Student: The target is a YCII-related domain-containing protein: MKYVLYYQSAPDVLEKAPIHGPAHRAYWREFLKNGSLLMIGPFANPEEGAMGIFTTREAAEAFAKEDPFVLNGVVTNWLVREWCECVIPE

The starting antibody Fv, numbered sequentially along its heavy (HC) and light (LC) chains, is: VH: EVQLVESGGGLVQPGGSLRLSCAASGFTSSSIWIHWVRQAPGKGLEWLGEIIHEMFTTDYADSVKGRFTISADTSKNTAYLQMNSLRAEDTAVYYCARPSRLNNELTLLYWGQGTLVTVSS VL: DIQMTQSPSSLSASVGDRVTITCRASQDIRSDLAWYQQKPGKAPKLLIYSASSLQSGVPSRFSGSGSGTDFTLTISSLQPEDFATYYCQQDYSLRLTFGQGTKVEIK

Structure prediction before any mutation:
Amino acid sequence: MKYVLYYQSAPDVLEKAPIHGPAHRAYWREFLKNGSLLMIGPFANPEEGAMGIFTTREAAEAFAKEDPFVLNGVVTNWLVREWCECVIPE
Amino acid sequence: EVQLVESGGGLVQPGGSLRLSCAASGFTSSSIWIHWVRQAPGKGLEWLGEIIHEMFTTDYADSVKGRFTISADTSKNTAYLQMNSLRAEDTAVYYCARPSRLNNELTLLYWGQGTLVTVSS
Amino acid sequence: DIQMTQSPSSLSASVGDRVTITCRASQDIRSDLAWYQQKPGKAPKLLIYSASSLQSGVPSRFSGSGSGTDFTLTISSLQPEDFATYYCQQDYSLRLTFGQGTKVEIK
Repeated sequence: MKYVLYYQSAPDVLEKAPIHGPAHRAYWREFLKNGSLLMIGPFANPEEGAMGIFTTREAAEAFAKEDPFVLNGVVTNWLVREWCECVIPE
Repeated sequence: EVQLVESGGGLVQPGGSLRLSCAASGFTSSSIWIHWVRQAPGKGLEWLGEIIHEMFTTDYADSVKGRFTISADTSKNTAYLQMNSLRAEDTAVYYCARPSRLNNELTLLYWGQGTLVTVSS
Repeated sequence: DIQMTQSPSSLSASVGDRVTITCRASQDIRSDLAWYQQKPGKAPKLLIYSASSLQSGVPSRFSGSGSGTDFTLTISSLQPEDFATYYCQQDYSLRLTFGQGTKVEIK
């Protein structure tokens, strides 16, 4: 069981993301290092949003609540879905 | 199959400029996440900066900030190191490196073979 | 920046010897330390990550230990292909720093 955090991008994401990118990188690094964040990145068109894959719901929600991208309006909304990974890549 | 190839090294005079390229191939991820590391002759390794292109992130070591710029061209799967105002102490082998995709994203698993930059009058 | 100090700067050893290299950080870096091997004219090769985790494909004679400020790379039985320079690198900070290197030479 994994927990997918989905972000909805703000209309001005392409202007805001570079400004807040360094703080966002420092932020997601800590979750990657403690093992709660497994994968993260924007969709190919970053105006469509981004996602992260977490080991627990609690980590995913904690991530979103204090993310510089959420706090500074780079993203406007988030939600967490439970993902049953039936096929796992090598 | 997985490969990083640096190019663009050579001899340049102090105050000059040079652009290095780091071409990536064989990776399953199309994202450009590249670190630049240099090594002066007979010396240790020095981290210069990183780009995570799709995450809108670049960062630089203080020793090169303002003189060096990292950029990327996704259509060529290539990162660049633009070096300006070169000094004799910039003489080094320049490596590009890519981190692991696991929880050790700052450990450099993949390295190119390096390209030599010599700054001399 | 976090300063990484390796010791010794060089050592001479024979095939079969147990070799120990130390790395000290200027501040607590938890277990956020990697070890690399570099042979002349070659790029560095990752050996150990997270202080003690062995990278895939690296021989089991290599081991890492330590946390906080003091870290050790051990080669349990030195082989001819292990004569190289070894670097530690902290990954606690986004501003990566390397130790000065330890050259392991044939006695």

Tutor: Every structure and binding outcome here is predicted, and none is measured.

Student: What happens with HC p.Phe56Glu + LC p.Asp91Glu?

Tutor: Predicted binding is much weaker. HC Phe56, in CDR-H2, lies against target Leu14, Ala17, Pro18 and Pro46, while LC Asp91, in CDR-L3, forms a salt bridge with target Lys33. The candidate cannot be placed reliably. A charge probably suits that hydrophobic patch poorly, but either mutation could be responsible.

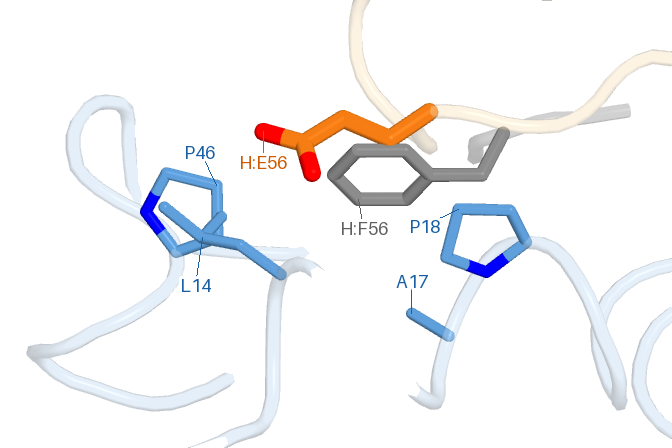
HC p.Phe56Glu beside target Leu14, Ala17, Pro18 and Pro46, with the old side chain gray, the new one orange and the target blue. Each close-up shows one of several predicted models, with close polar atoms joined by dashes; the text counts only contacts that most of the models share.

Student: And HC p.Ile52Leu + HC p.Phe56Asn?

Tutor: It comes out far behind in the prediction, again without a dependable pose. HC Ile52 normally rests on target Arg25 and Trp28. Leucine branches differently, and asparagine replaces the neighboring ring with a small polar group, so both may disturb the fit.

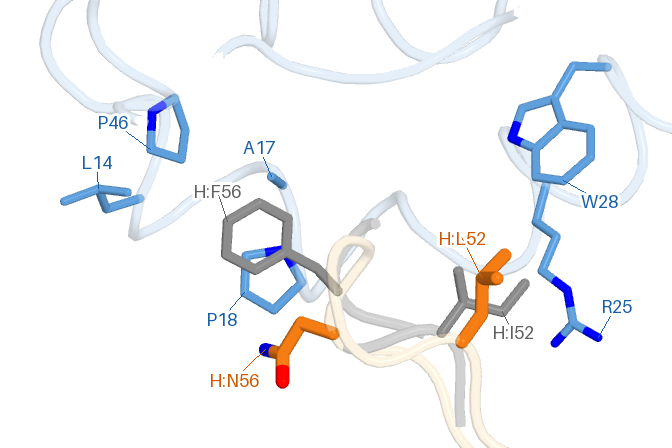
HC p.Ile52Leu + HC p.Phe56Asn amid target Leu14, Pro18, Arg25, Trp28 and Pro46.

Student: What about HC p.Thr57Val + LC p.Tyr92Lys?

Tutor: That is a predicted gain, and it becomes the template. HC Val57 keeps threonine's contact with target Arg25 and adds Gly21; a methyl replacing a hydroxyl may sit better against that helix. LC position 92 hydrogen-bonds to target Arg29 through its backbone with either side chain. The credit cannot be divided.

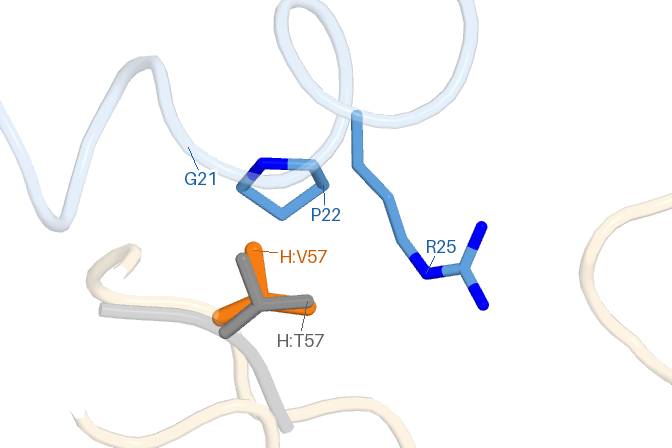
HC p.Thr57Val near target Gly21, Pro22 and Arg25.

Student: How does HC p.Glu54Val fare?

Tutor: It is about level by the score, so the template stays. Glutamate in this CDR-H2 position only grazes target Pro42. Valine sits firmly against it, yet the added contact brings no evident benefit.

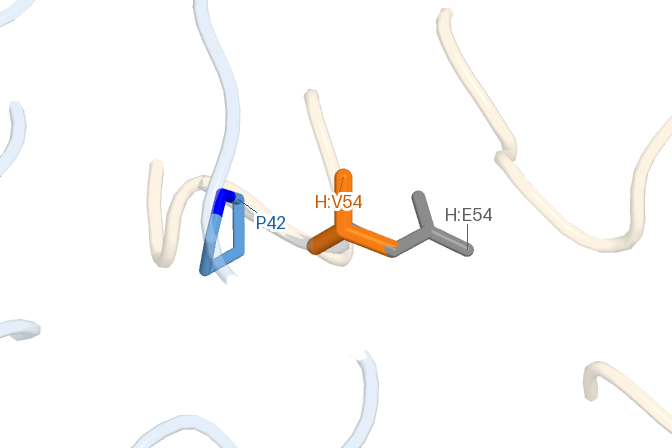
HC p.Glu54Val beside target Pro42.

Student: And HC p.Phe56Leu + HC p.Leu106Trp?

Tutor: The model finds it far less likely to bind and gives no trustworthy pose. Leucine offers less surface to the target's hydrophobic patch, while tryptophan may crowd target Arg29, where HC Leu106 of CDR-H3 rests.

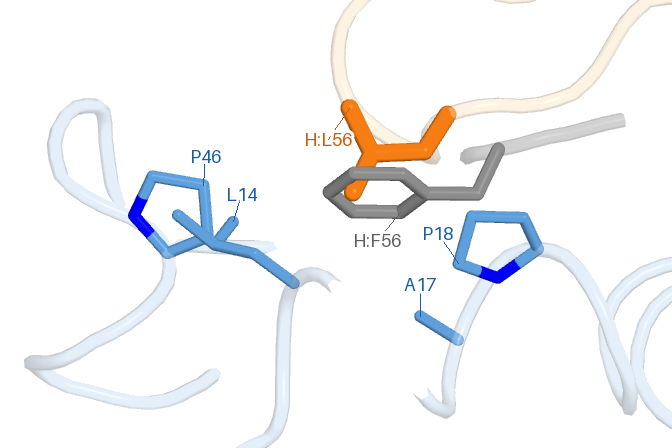
HC p.Phe56Leu with target Leu14, Ala17, Pro18 and Pro46.

Student: What does HC p.Met55Leu + HC p.Leu106Met do?

Tutor: It gives a predicted loss. HC Met55 spans target Trp28 and Ile40, whereas leucine reaches only Trp28. HC Met106 adds target Arg25 to the Arg29 contact. Losing reach into the target's strand may outweigh that addition, though neither mutation is tested alone.

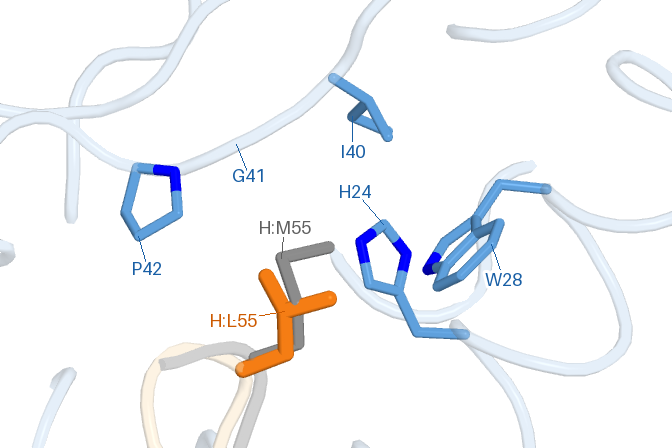
HC p.Met55Leu near target Trp28, Ile40 and Pro42.

Student: What about HC p.Glu54Gln?

Tutor: It comes out ahead in the prediction and is carried forward. Glutamine brushes target Pro42 just as glutamate does, so contacts don't explain the result. Shedding the charge while keeping a long polar side chain may help.

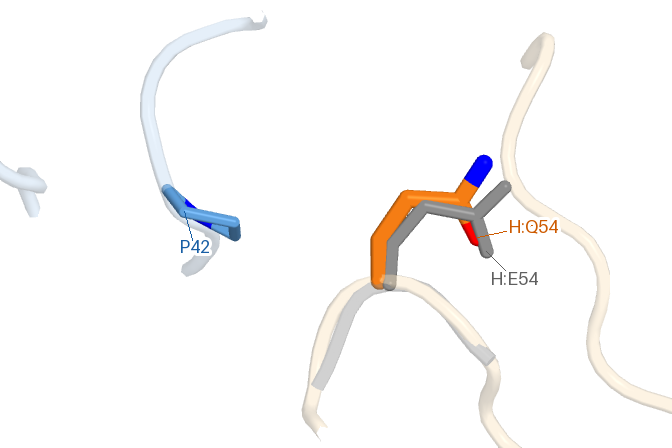
HC p.Glu54Gln beside target Pro42.

Student: And HC p.Thr58Lys + LC p.Arg30Asp?

Tutor: Predicted binding is stronger, and both enter the template. LC Arg30, in CDR-L1, pairs with target Glu30 in the starting design, but in the template it lies near the like-charged target Arg29. Aspartate makes no lasting contact and may simply relieve repulsion. HC Lys58 skims target Pro22, where threonine has no consistent contact. Either could contribute.

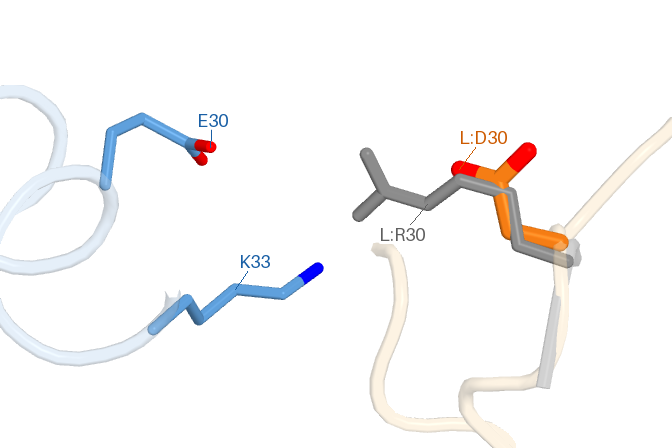
LC p.Arg30Asp near target Glu30 and Lys33.

Student: How about HC p.Trp33Phe + HC p.Gln54Asn?

Tutor: This candidate is inferior by the score. HC Trp33, in CDR-H1, lies against target Trp28; the smaller phenylalanine loses that contact and only grazes target Arg25. HC Gln54 sits against target Pro42 in the current template, and asparagine does too.

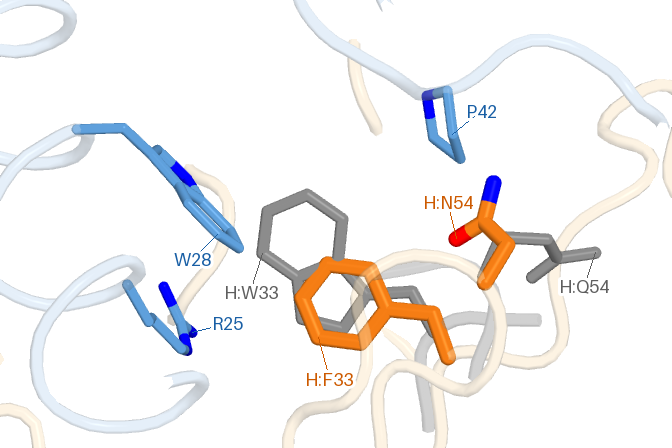
HC p.Trp33Phe + HC p.Gln54Asn with target Arg25, Trp28 and Pro42.

Student: And HC p.Trp33His + HC p.Gln54Asn?

Tutor: Another predicted loss. Histidine likewise gives up target Trp28 for a light touch on Arg25. HC Asn54 keeps target Pro42, and HC Met55 now meets it too. Since both candidates share the asparagine, we cannot pin their losses on HC position 33.

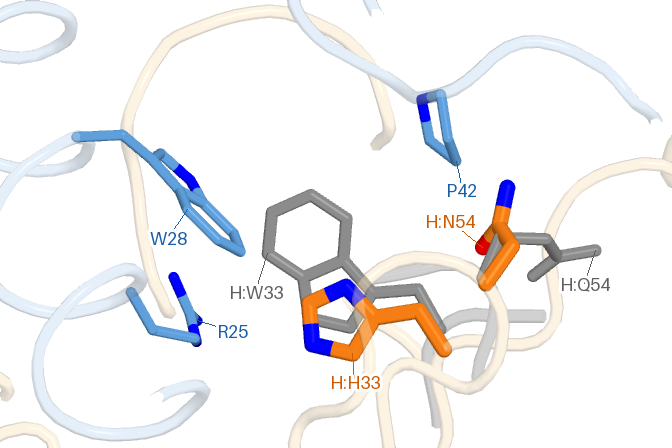
HC p.Trp33His + HC p.Gln54Asn with target Arg25, Trp28 and Pro42.

Student: What does HC p.Gln54Asn do alone?

Tutor: It falls behind the template in the prediction. The contact with target Pro42 persists, so the cause is unclear; perhaps the shorter chain places its amide less well. This mutation could account for both preceding losses.

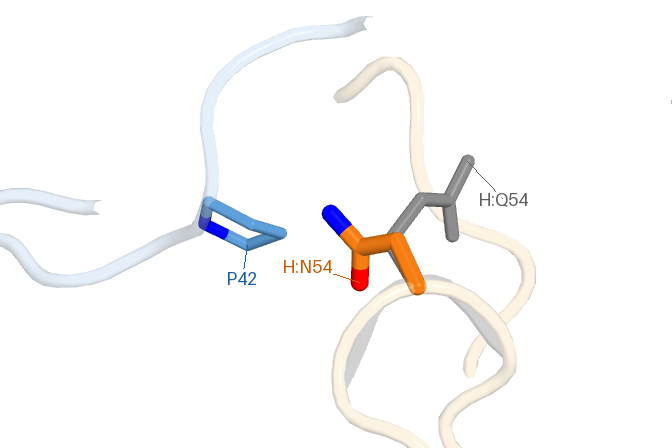
HC p.Gln54Asn beside target Pro42.

Student: What about HC p.Ile52Phe + HC p.Val57Leu?

Tutor: The predicted loss is large. HC Phe52 keeps target Trp28 but loses Arg25. HC Leu57 holds Arg25 but trades target Gly21 for Pro22, and LC Leu94 loses target Ala26. The bulkier pair may keep the antibody from seating closely on the helix.

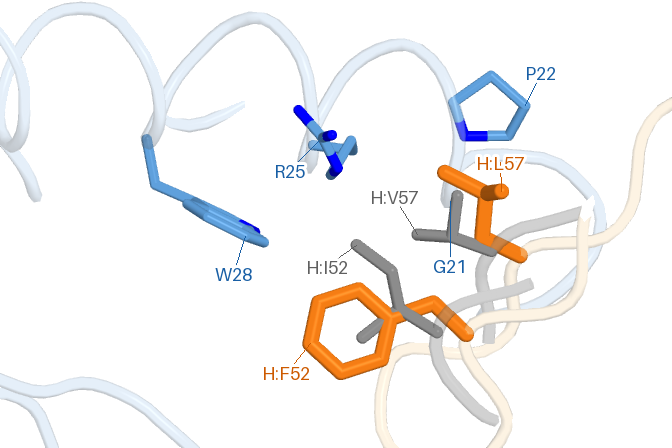
HC p.Ile52Phe + HC p.Val57Leu with target Gly21, Pro22, Arg25 and Trp28.

Student: And HC p.Gln54Asp + HC p.Met55Tyr?

Tutor: It is much less likely to bind, by the model. HC Asp54 lets go of target Pro42, and HC Tyr55 meets target Leu14 and Pro46 instead of Trp28 and Ile40. HC Phe56 loses target Leu14, Pro18 and Pro46 and picks up Phe69. Tyrosine appears to take over part of its neighbor's site, shifting the loop, although aspartate may share the blame.

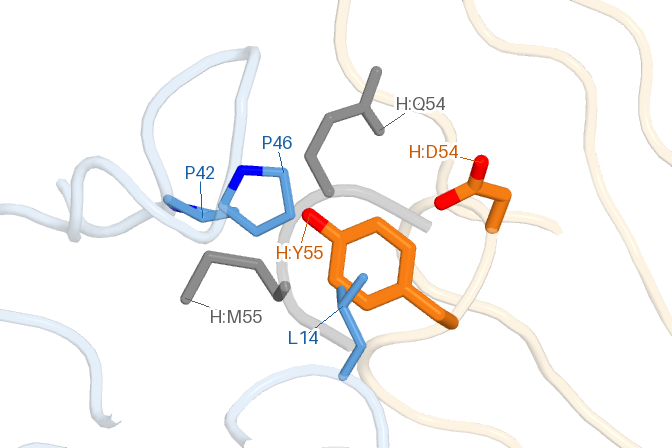
HC p.Gln54Asp + HC p.Met55Tyr with target Leu14, Pro42 and Pro46, the old binder laid onto the new pose.

Student: How does HC p.Phe56Leu + LC p.Lys92Phe fare?

Tutor: Predicted binding is far weaker. HC Leu56 retains target Ala17 and Pro18 but misses Leu14 and Pro46, while HC Met55 gains target Pro42. LC Phe92 preserves the backbone bond to target Arg29. Incomplete coverage of the hydrophobic patch is the likelier cause, though it is not isolated.

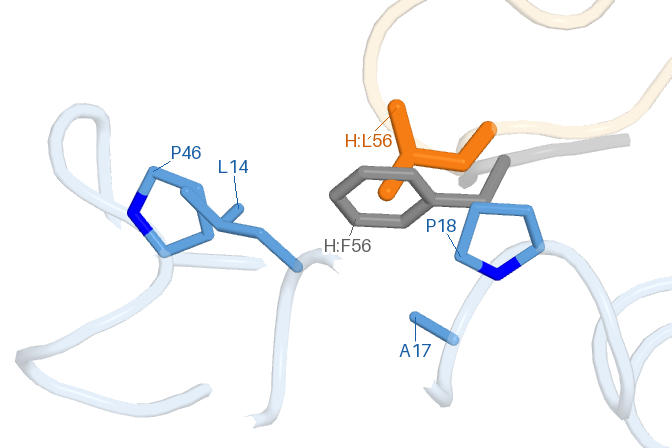
HC p.Phe56Leu with target Leu14, Ala17, Pro18 and Pro46.

Student: And HC p.Trp33His + HC p.Glu105Gln?

Tutor: The prediction is essentially unchanged, so the template stays. Histidine again loses target Trp28. HC Glu105, in CDR-H3, only brushes target Arg29 in the template, whereas glutamine gains a backbone hydrogen bond with target Arg25. The effects may cancel, or both may be small.

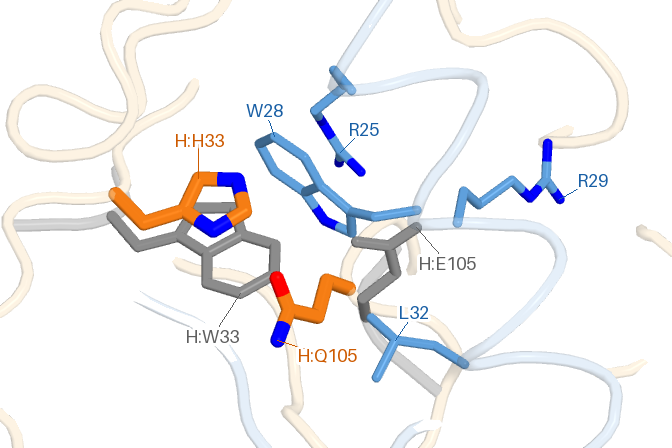
HC p.Trp33His + HC p.Glu105Gln with target Arg25, Trp28, Arg29 and Leu32.

Student: Which design is best overall?

Tutor: The template carrying HC p.Glu54Gln + HC p.Thr57Val + HC p.Thr58Lys + LC p.Arg30Asp + LC p.Tyr92Lys. It is far superior to the start by the score, with a confidently predicted interface: VH: EVQLVESGGGLVQPGGSLRLSCAASGFTSSSIWIHWVRQAPGKGLEWLGEIIHQMFVKDYADSVKGRFTISADTSKNTAYLQMNSLRAEDTAVYYCARPSRLNNELTLLYWGQGTLVTVSS VL: DIQMTQSPSSLSASVGDRVTITCRASQDIDSDLAWYQQKPGKAPKLLIYSASSLQSGVPSRFSGSGSGTDFTLTISSLQPEDFATYYCQQDKSLRLTFGQGTKVEIK

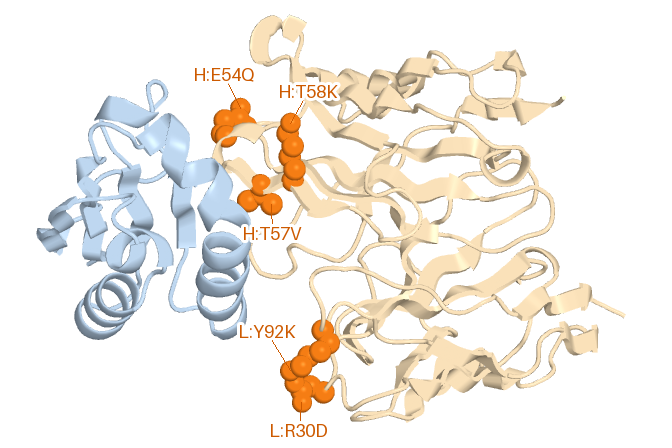
The final complex, with the target pale blue, the binder pale orange and side chains that differ from the start as orange spheres.

Student: So what does this target want from a binder?

Tutor: The predictions favor a closely fitted, largely hydrophobic CDR-H2. That means an aromatic HC Phe56 over target Leu14, Ala17, Pro18 and Pro46, a long, flexible HC Met55 reaching Trp28 and Ile40, and compact, branched HC Ile52 and Val57 beside Arg25. Next to target Pro42, neutral HC Gln54 does best among the residues tried. HC Trp33 contacts target Trp28 but may be replaceable.

Around that core, the favored design pairs acidic HC Glu50 and LC Asp32 with target Arg25 and Lys33. Target Arg29 is flanked by HC Leu106 and LC Leu94 and held by backbone bonds at LC positions 91 and 92.

The predictions argue against shortening HC Gln54 and, from combined mutations only, against replacing HC Phe56, enlarging HC positions 52, 55 and 57, or keeping a positive charge at LC position 30 near target Arg29.